# A minibinder against a strand and loop of peptide deformylase

A phenylalanine stands out among the lysines and arginines of this site on bacterial peptide deformylase. It projects from a loop at the end of a strand, facing a 76-residue minibinder. All structures and binding effects described here are computed, and only experiments could confirm them.

Target sequence: MIKTLPLPLEIYPSQILREKARELKQKELQNQEIKQLILNMAKTMRENAGVGLAAPQIGVSKRIALIEILSDNPRYPNQREVSLVVLINPKITRRSFHKELGEEGCLSIPEVFGLVKRSLKIKVKALDQEGKKIKFKATGFFARVIQHEVDHLNGVLFIDKTKEITKGKEILESMTNNF

Starting binder: QKFKEDKDPDTKKELREVVRRGLAIEAILPDGREVRVRPKAFRMYVIDGKPWFLLIDEDGNEYLVLEENADAEEDD

The predicted pose of the binder on its target:
């Protein structure tokens, strides 16, 4: 019997969060370990009330990201719902020049929030969890979450792009004082 | 009609990268036509409180587009 279990989060400044994650080959998606990883990632994201999770955040340097936006999410309430989306090898192929400033946080940088400018509209190519090619447009908060998670796959954190830390500035400073 | 040069440095940097990399901008013109332009040069304006691009392709054709109706191509 296979159990779906939450996985420990990697916490900034963990070095894996700064790596460029590896692409998966389509053959790998038939691997039960990858299927189980995706299930465990979803459980991890849900138990932490996250709207997105990238595999490096659970110690796996692979290009897998999940997005799920529930209208009752305690951190980001009143957002348009998005049922679980699995993105493998995602690429943003087009970005609007129109940007919006919005608040972001990260499960890997607890208690820290900041304002980040993101493209309002994007186009995405990826593989789904079955290895099927998918292509779609995203707007608004959904687009914001995708851009945030794709950044994780490239070792980029929202604190690199923030215009203003809105909560947890002292906490962030203590995290970065590694001697 | 209020007309100003737009000096937003983040947008200017983004447009310079589009030109340097030879990428396309997809846009909807004010008349509703969809265009795909590989700009060689650009200017940025704010007209009546809205940001606009003047895009100039290699042939010297000019396209005046609302920023909100323009998307930059990203390479695969």
């Amino acid at each position: 019997m296979i159990k779906t279990l939450p996985l420990p989060l990697e916490i900034y400044p963990s070095q894996i969060l700064r790596e460029k994650a590896r692409e998966l080959k389509q053959k790998e998606l038939q691997n039960q370990e990858i299927k189980q990883l995706i299930l465990n990632m979803a459980k991890t994201m849900r138990e932490n009330a996250g709207v997105g999770l990238a595999a490096p955040q659970i110690g796996v340097s692979k290009r897998i990201a999940l997005i799920e936006i529930l209208s009752d999410n305690p951190r980001y309430p009143n957002q348009r719902e998005v049922s679980l989306v699995v993105l493998i090898n995602p690429k943003i192929t087009r970005r609007s020049f129109h940007k919006e400033l919005g608040e972001e946080g990260c499960l890997s940088i607890p208690e820290v929030f900041g304002l980040v400018k993101r493209s309002l509209k994007i186009k995405v190519k990826a593989l789904d969890q079955e290895g099927k090619k998918i292509k779609f447009k995203a707007t608004g908060f959904f687009a914001r979450v995708i851009q945030h998670e794709v950044d994780h796959l490239n070792g980029v954190l929202f604190i690199d792009k923030t215009k203003e830390i809105t909560k947890g500035k002292e906490i962030l400073e203590s995290m970065t004082n590694n001697f | 009609q209020k007309f100003k040069e737009d000096k937003d440095p983040d947008t200017k940097k983004e447009l310079r990268e589009v030109v340097r990399r030879g990428l396309a901008i997809e846009a909807i013109l004010p008349d509703g036509r969809e265009v795909r332009v590989r700009p060689k040069a650009f200017r940025m304006y704010v007209i009546d409180g809205k940001p606009w691009f003047l895009l100039i392709d290699e042939d010297g054709n000019e396209y005046l587009v609302l920023e909100e109706n323009a998307d930059a191509e990203e390479d695969d």

The phenylalanine is target F97. Binder residues E14, L15, I25, F53, E67, A70 and A72 surround it, while binder A70, A72 and E74 form backbone hydrogen bonds with target F97, R95 and T93, respectively. Each variant is made from, and compared with, the incumbent, the best design so far.

## 1. E26Y

E26Y is expected to enhance affinity, and the variant becomes the incumbent. In the binder's second strand, glutamate lies against target R94 and forms a salt bridge with it. Tyrosine keeps the contact without the charge pairing, perhaps because an aromatic ring suits arginine's flat guanidinium group. Elsewhere, binder E68 and D76 lose their respective contacts with target H98 and K125.

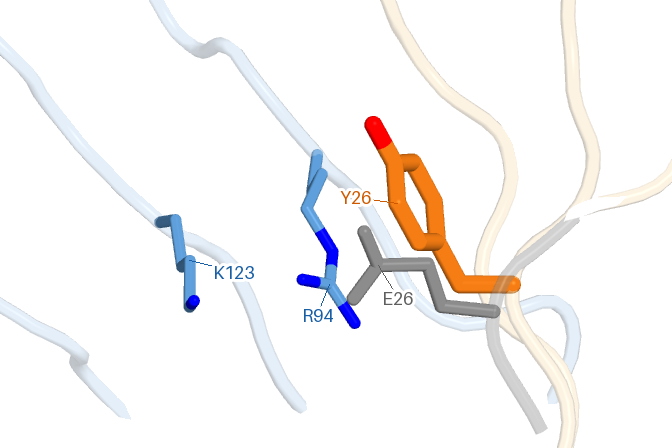
E26Y beside target R94 and K123, with the old side chain gray, the new one orange and target residues blue. Throughout, dashed lines are the polar contacts of just the one model drawn; the text goes by what most predictions agree on, which may be fewer bonds.

## 2. D10M/E68W/E74P

D10M/E68W/E74P is expected to reduce affinity sharply. In the incumbent, binder D10 pairs with target K117 and K163, E68 grazes target H98 and K121, and E74 bonds to target T93 and R95. The variant cannot be placed reliably. Methionine lacks the charge and proline the backbone NH, either of which might contribute.

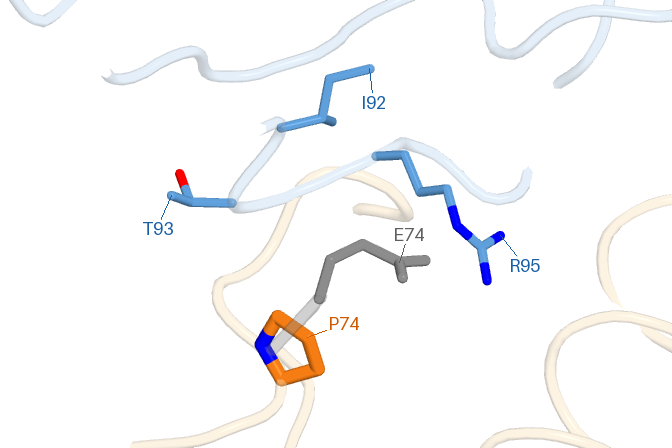
E74P, laid onto the incumbent's pose, with target I92, T93 and R95.

## 3. L15D/E67K/D71E

A large loss of affinity is predicted for L15D/E67K/D71E. Binder positions 15 and 67 still touch target F97, and position 71 keeps its salt bridge to target R94. Binder E14 leaves the ring as V18 joins it, and new salt bridges form elsewhere. Placing a carboxylate at 15, against a nonpolar ring, is a plausible cost, though it is not tested alone.

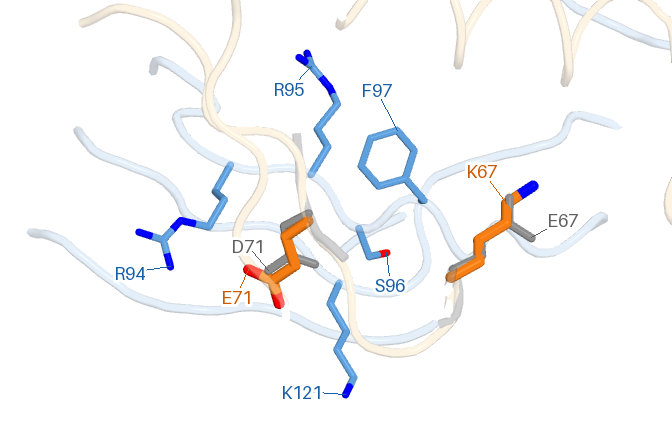
D71E and E67K with target R94, R95, S96, F97 and K121.

## 4. D71E

Alone, D71E is expected to leave affinity about the same, and it is not kept. The longer acid in the binder's seventh strand retains the salt bridge to target R94 and now also rests against that residue. This points to L15D, E67K or both as the source of the preceding loss.

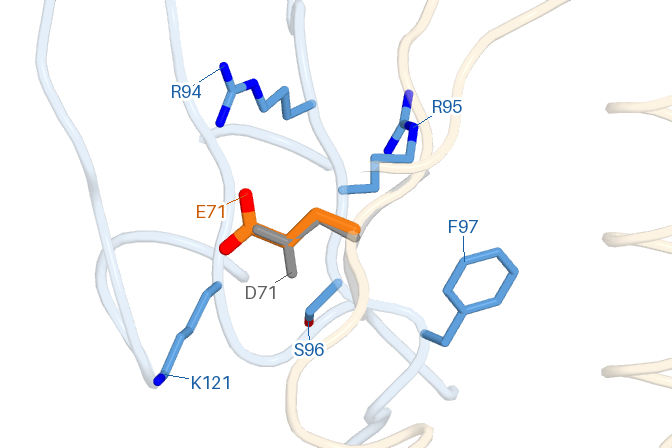
D71E with target R94, R95, S96, F97 and K121.

## 5. Y26F/E68K/E74A

Y26F/E68K/E74A is expected to reduce affinity greatly. No dependable binding geometry emerges, so explanations are tentative. The binder loses a hydroxyl near target R94, gains a positive charge near target K121, and gives up most of the side chain that lies along target T93 and R95.

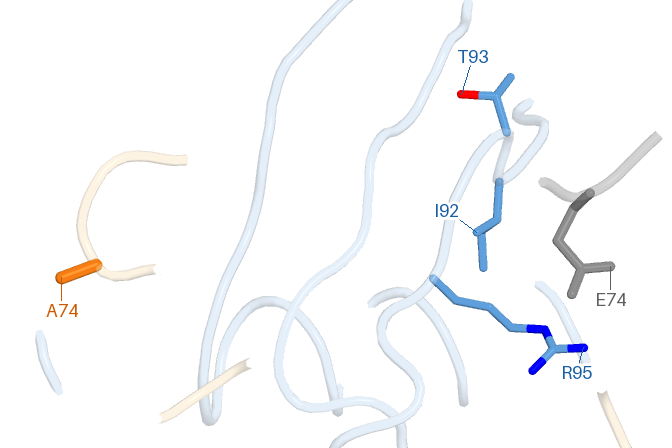
E74A, superimposed on the incumbent's pose, with target I92, T93 and R95.

## 6. K2E/D10E/E74L

K2E/D10E/E74L is expected to enhance affinity, and all three changes carry forward. Binder L74 gives up the salt bridge to target R95 but keeps the backbone bond to T93 and lies against I92, T93 and R95. Binder E10 pairs with target K163 but no longer K117, E68 regains target H98, and position 2 makes no lasting contact. Leucine's nonpolar fit may explain the gain, although its share cannot be separated.

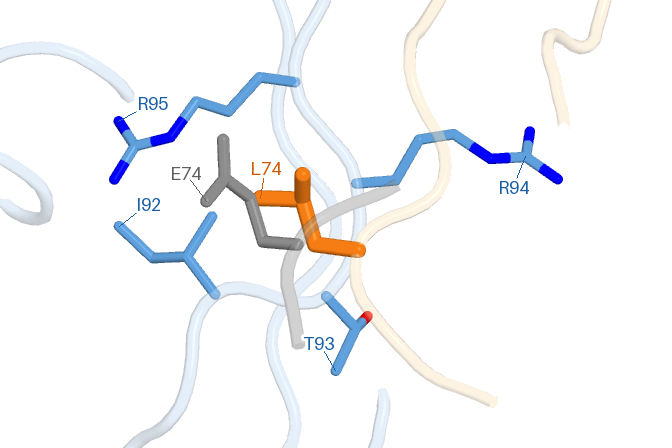
E74L with target I92, T93, R94 and R95.

## 7. E10R/E67D/E73F

Predicted affinity falls steeply with E10R/E67D/E73F. The changes remove binder acids that pair with target K163 and R94, at positions 10 and 73, and shorten a side chain touching target F97. The variant's placement is uncertain, but a poorer charge match to this basic surface is a reasonable inference.

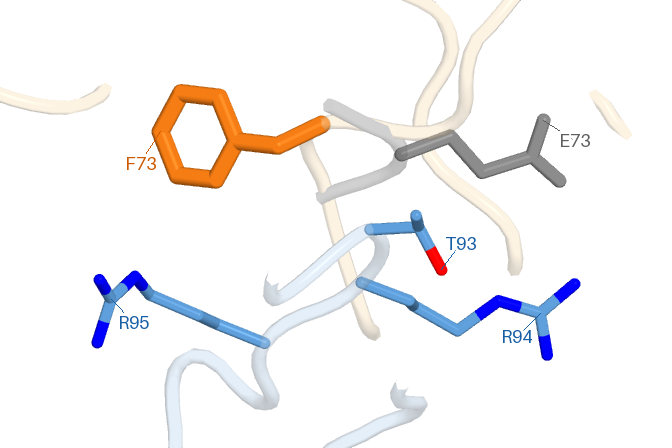
E73F, laid onto the incumbent's pose, with target T93, R94 and R95.

## 8. L15F

L15F is expected to reduce affinity, so leucine stays. Both side chains reach target F97 from the binder's first helix, and the contacts alone do not explain the difference. A larger, more rigid ring may fit the pocket less comfortably.

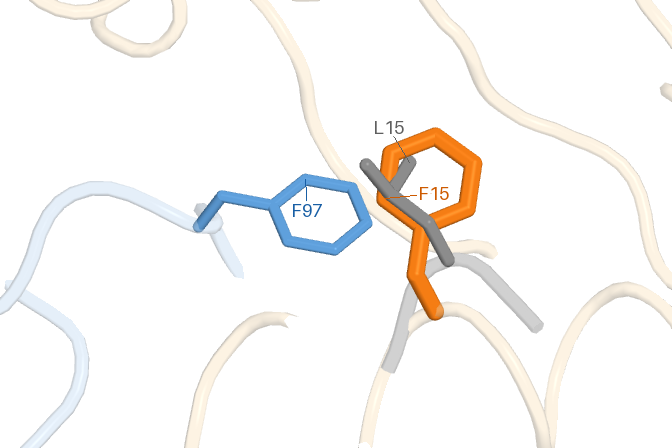
L15F beside target F97.

## 9. L15I/I25L/L74W

With L15I/I25L/L74W, much lower affinity is expected. Binder positions 15 and 25 still meet target F97, though with altered branching. W74 keeps its backbone bond and its contact with target R95 but no longer nestles against I92 and T93. Binder D71 also leaves R95, which pairs with binder D76. Since all the replacements are hydrophobic, shape seems the likely problem.

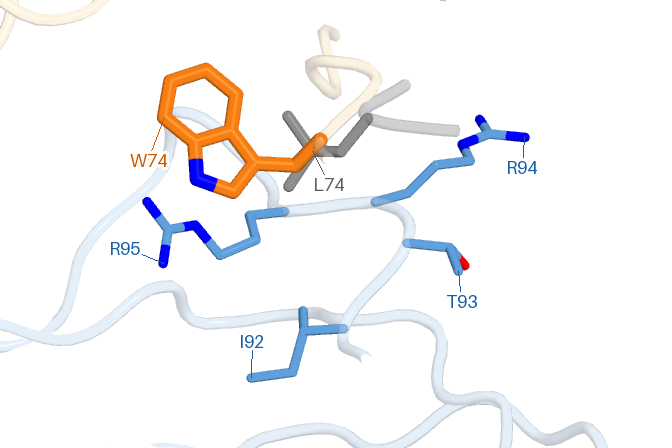
L74W with target I92, T93, R94 and R95.

## 10. I25V

I25V makes little difference to predicted affinity, and the incumbent stands. The smaller side chain still reaches target F97 from the binder's second strand, and binder L74 adds a contact with target R94. Valine shares isoleucine's β-branching, which may be why it serves about as well.

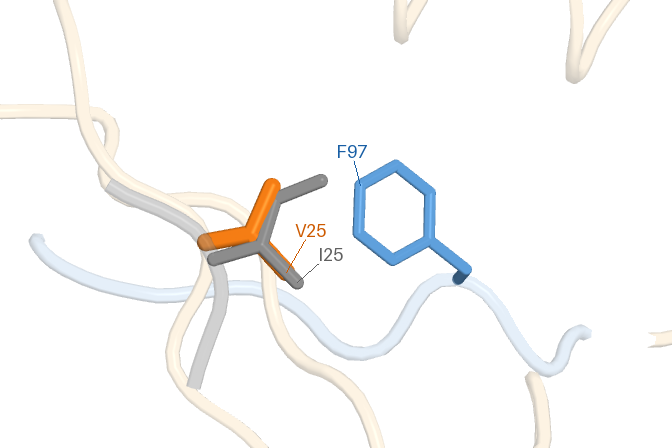
I25V beside target F97.

## 11. E14V/I25K/D71Y

E14V/I25K/D71Y is expected to reduce affinity severely. The binder loses the acids that pair with target K99 and R94, and a lysine replaces a nonpolar neighbor of target F97. Any of these could be costly, and without a trustworthy model of the complex the cause remains open.

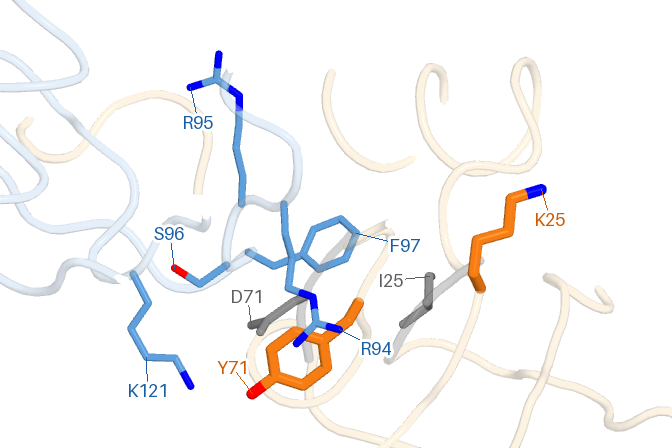
D71Y and I25K, superimposed on the incumbent's pose, with target R94, R95, S96, F97 and K121.

## 12. F3I/L66K/D71E

F3I/L66K/D71E is expected to enhance affinity and becomes the incumbent. Binder strand positions 3 and 66 have no persistent target contact before or after. E71 keeps the aspartate's contacts with target R94, R95 and S96, while binder E68 leaves target H98. These contacts do not account for the gain. Since D71E alone is neutral in an earlier background, an indirect effect of the other changes is possible.

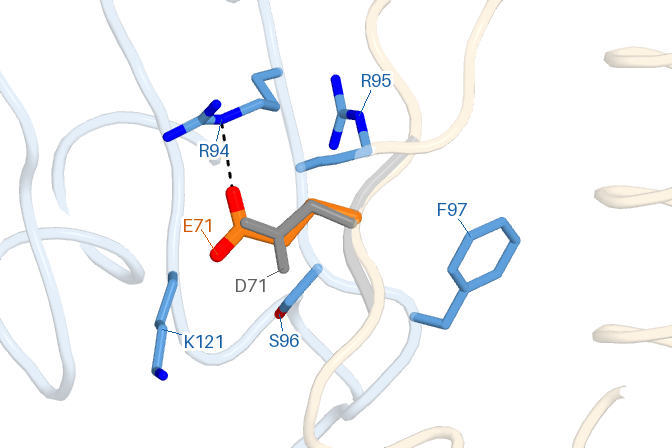
D71E with target R94, R95, S96, F97 and K121.

## 13. K12E/K13R/I25V

No appreciable shift in affinity is expected from K12E/K13R/I25V, which is set aside. Binder helix positions 12 and 13 do not steadily engage the target, and valine again touches target F97. A new backbone hydrogen bond from binder D76 to target K91 brings no evident benefit.

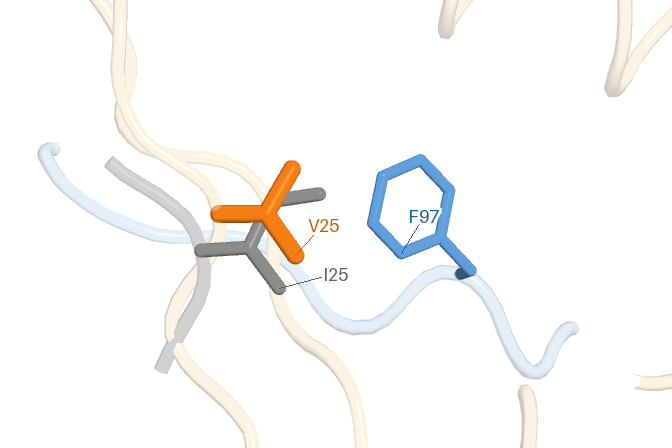
I25V with target F97.

## 14. D6N/I25V/V37I

D6N/I25V/V37I leaves expected affinity essentially level and is not adopted. Binder positions 6 and 37, in a loop and the third strand, make no sustained target contact in either form. Position 25 remains against target F97, so the interface is much as before.

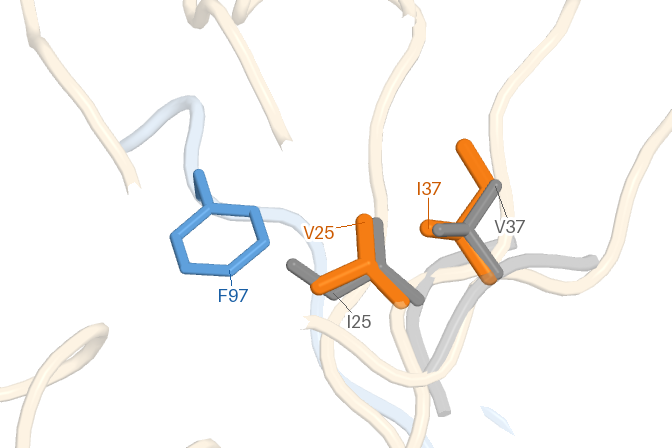
I25V and V37I with target F97.

## 15. E14N

E14N is expected to reduce affinity by a wide margin. From the binder's first helix, glutamate lies against target F97 and forms a salt bridge with K99, whereas the shorter, neutral asparagine only brushes them. Binder E10 switches from target K163 to K99. This single change suggests that position 14 depends on glutamate's reach, its charge or both.

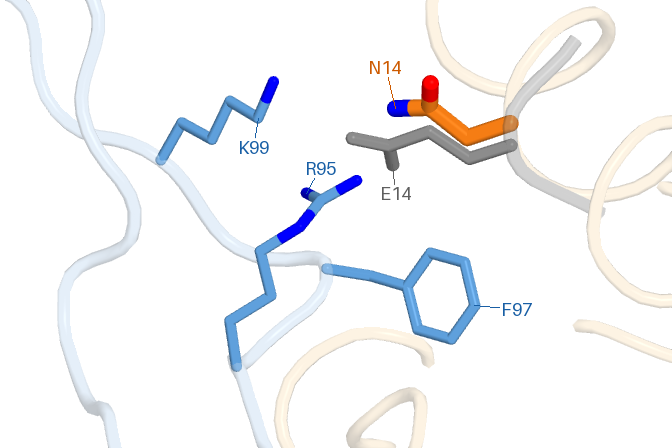
E14N with target R95, F97 and K99.

## What the target wants from a binder

The best design is variant 12, which carries K2E/F3I/D10E/E26Y/L66K/D71E/E74L relative to the start. Its predicted affinity is far higher, and its interface is modelled with confidence.

Final binder: QEIKEDKDPETKKELREVVRRGLAIYAILPDGREVRVRPKAFRMYVIDGKPWFLLIDEDGNEYLVKEENAEAELDD

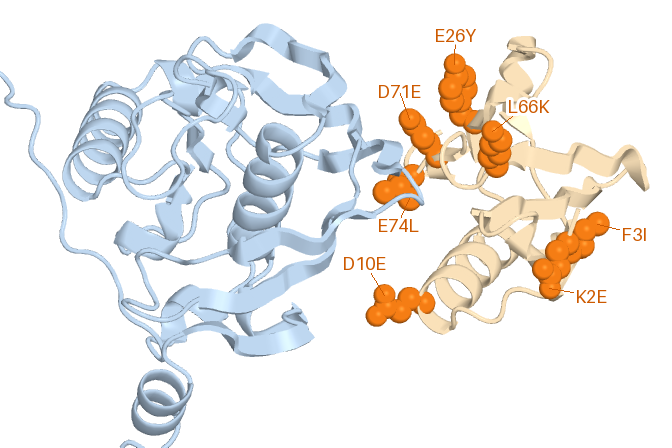
The final complex, with the target pale blue, the binder pale orange and side chains that differ from the start as orange spheres.

The predictions favor a pocket around target F97, lined by binder E14, L15, I25, F53, E67, A70 and A72. They prefer glutamate at 14, where it also pairs with target K99, and leucine at 15, and they accept isoleucine or valine at 25.

Along the target strand, they favor backbone pairing through binder positions 70, 72 and 74. Target R94 is well served by tyrosine at 26 and either acid at 71. Leucine at 74 covers target I92, T93 and R95, although its support comes from a combined change. Binder E10 and D75 pair with target K163 and K125, respectively.

The clearest things to avoid are asparagine at 14 and phenylalanine at 15. With less certainty, the predictions for combined changes also argue against charge at 15 or 25, against proline, alanine or tryptophan at 74, and against removing the acids at 10, 71 and 73 that face this basic surface.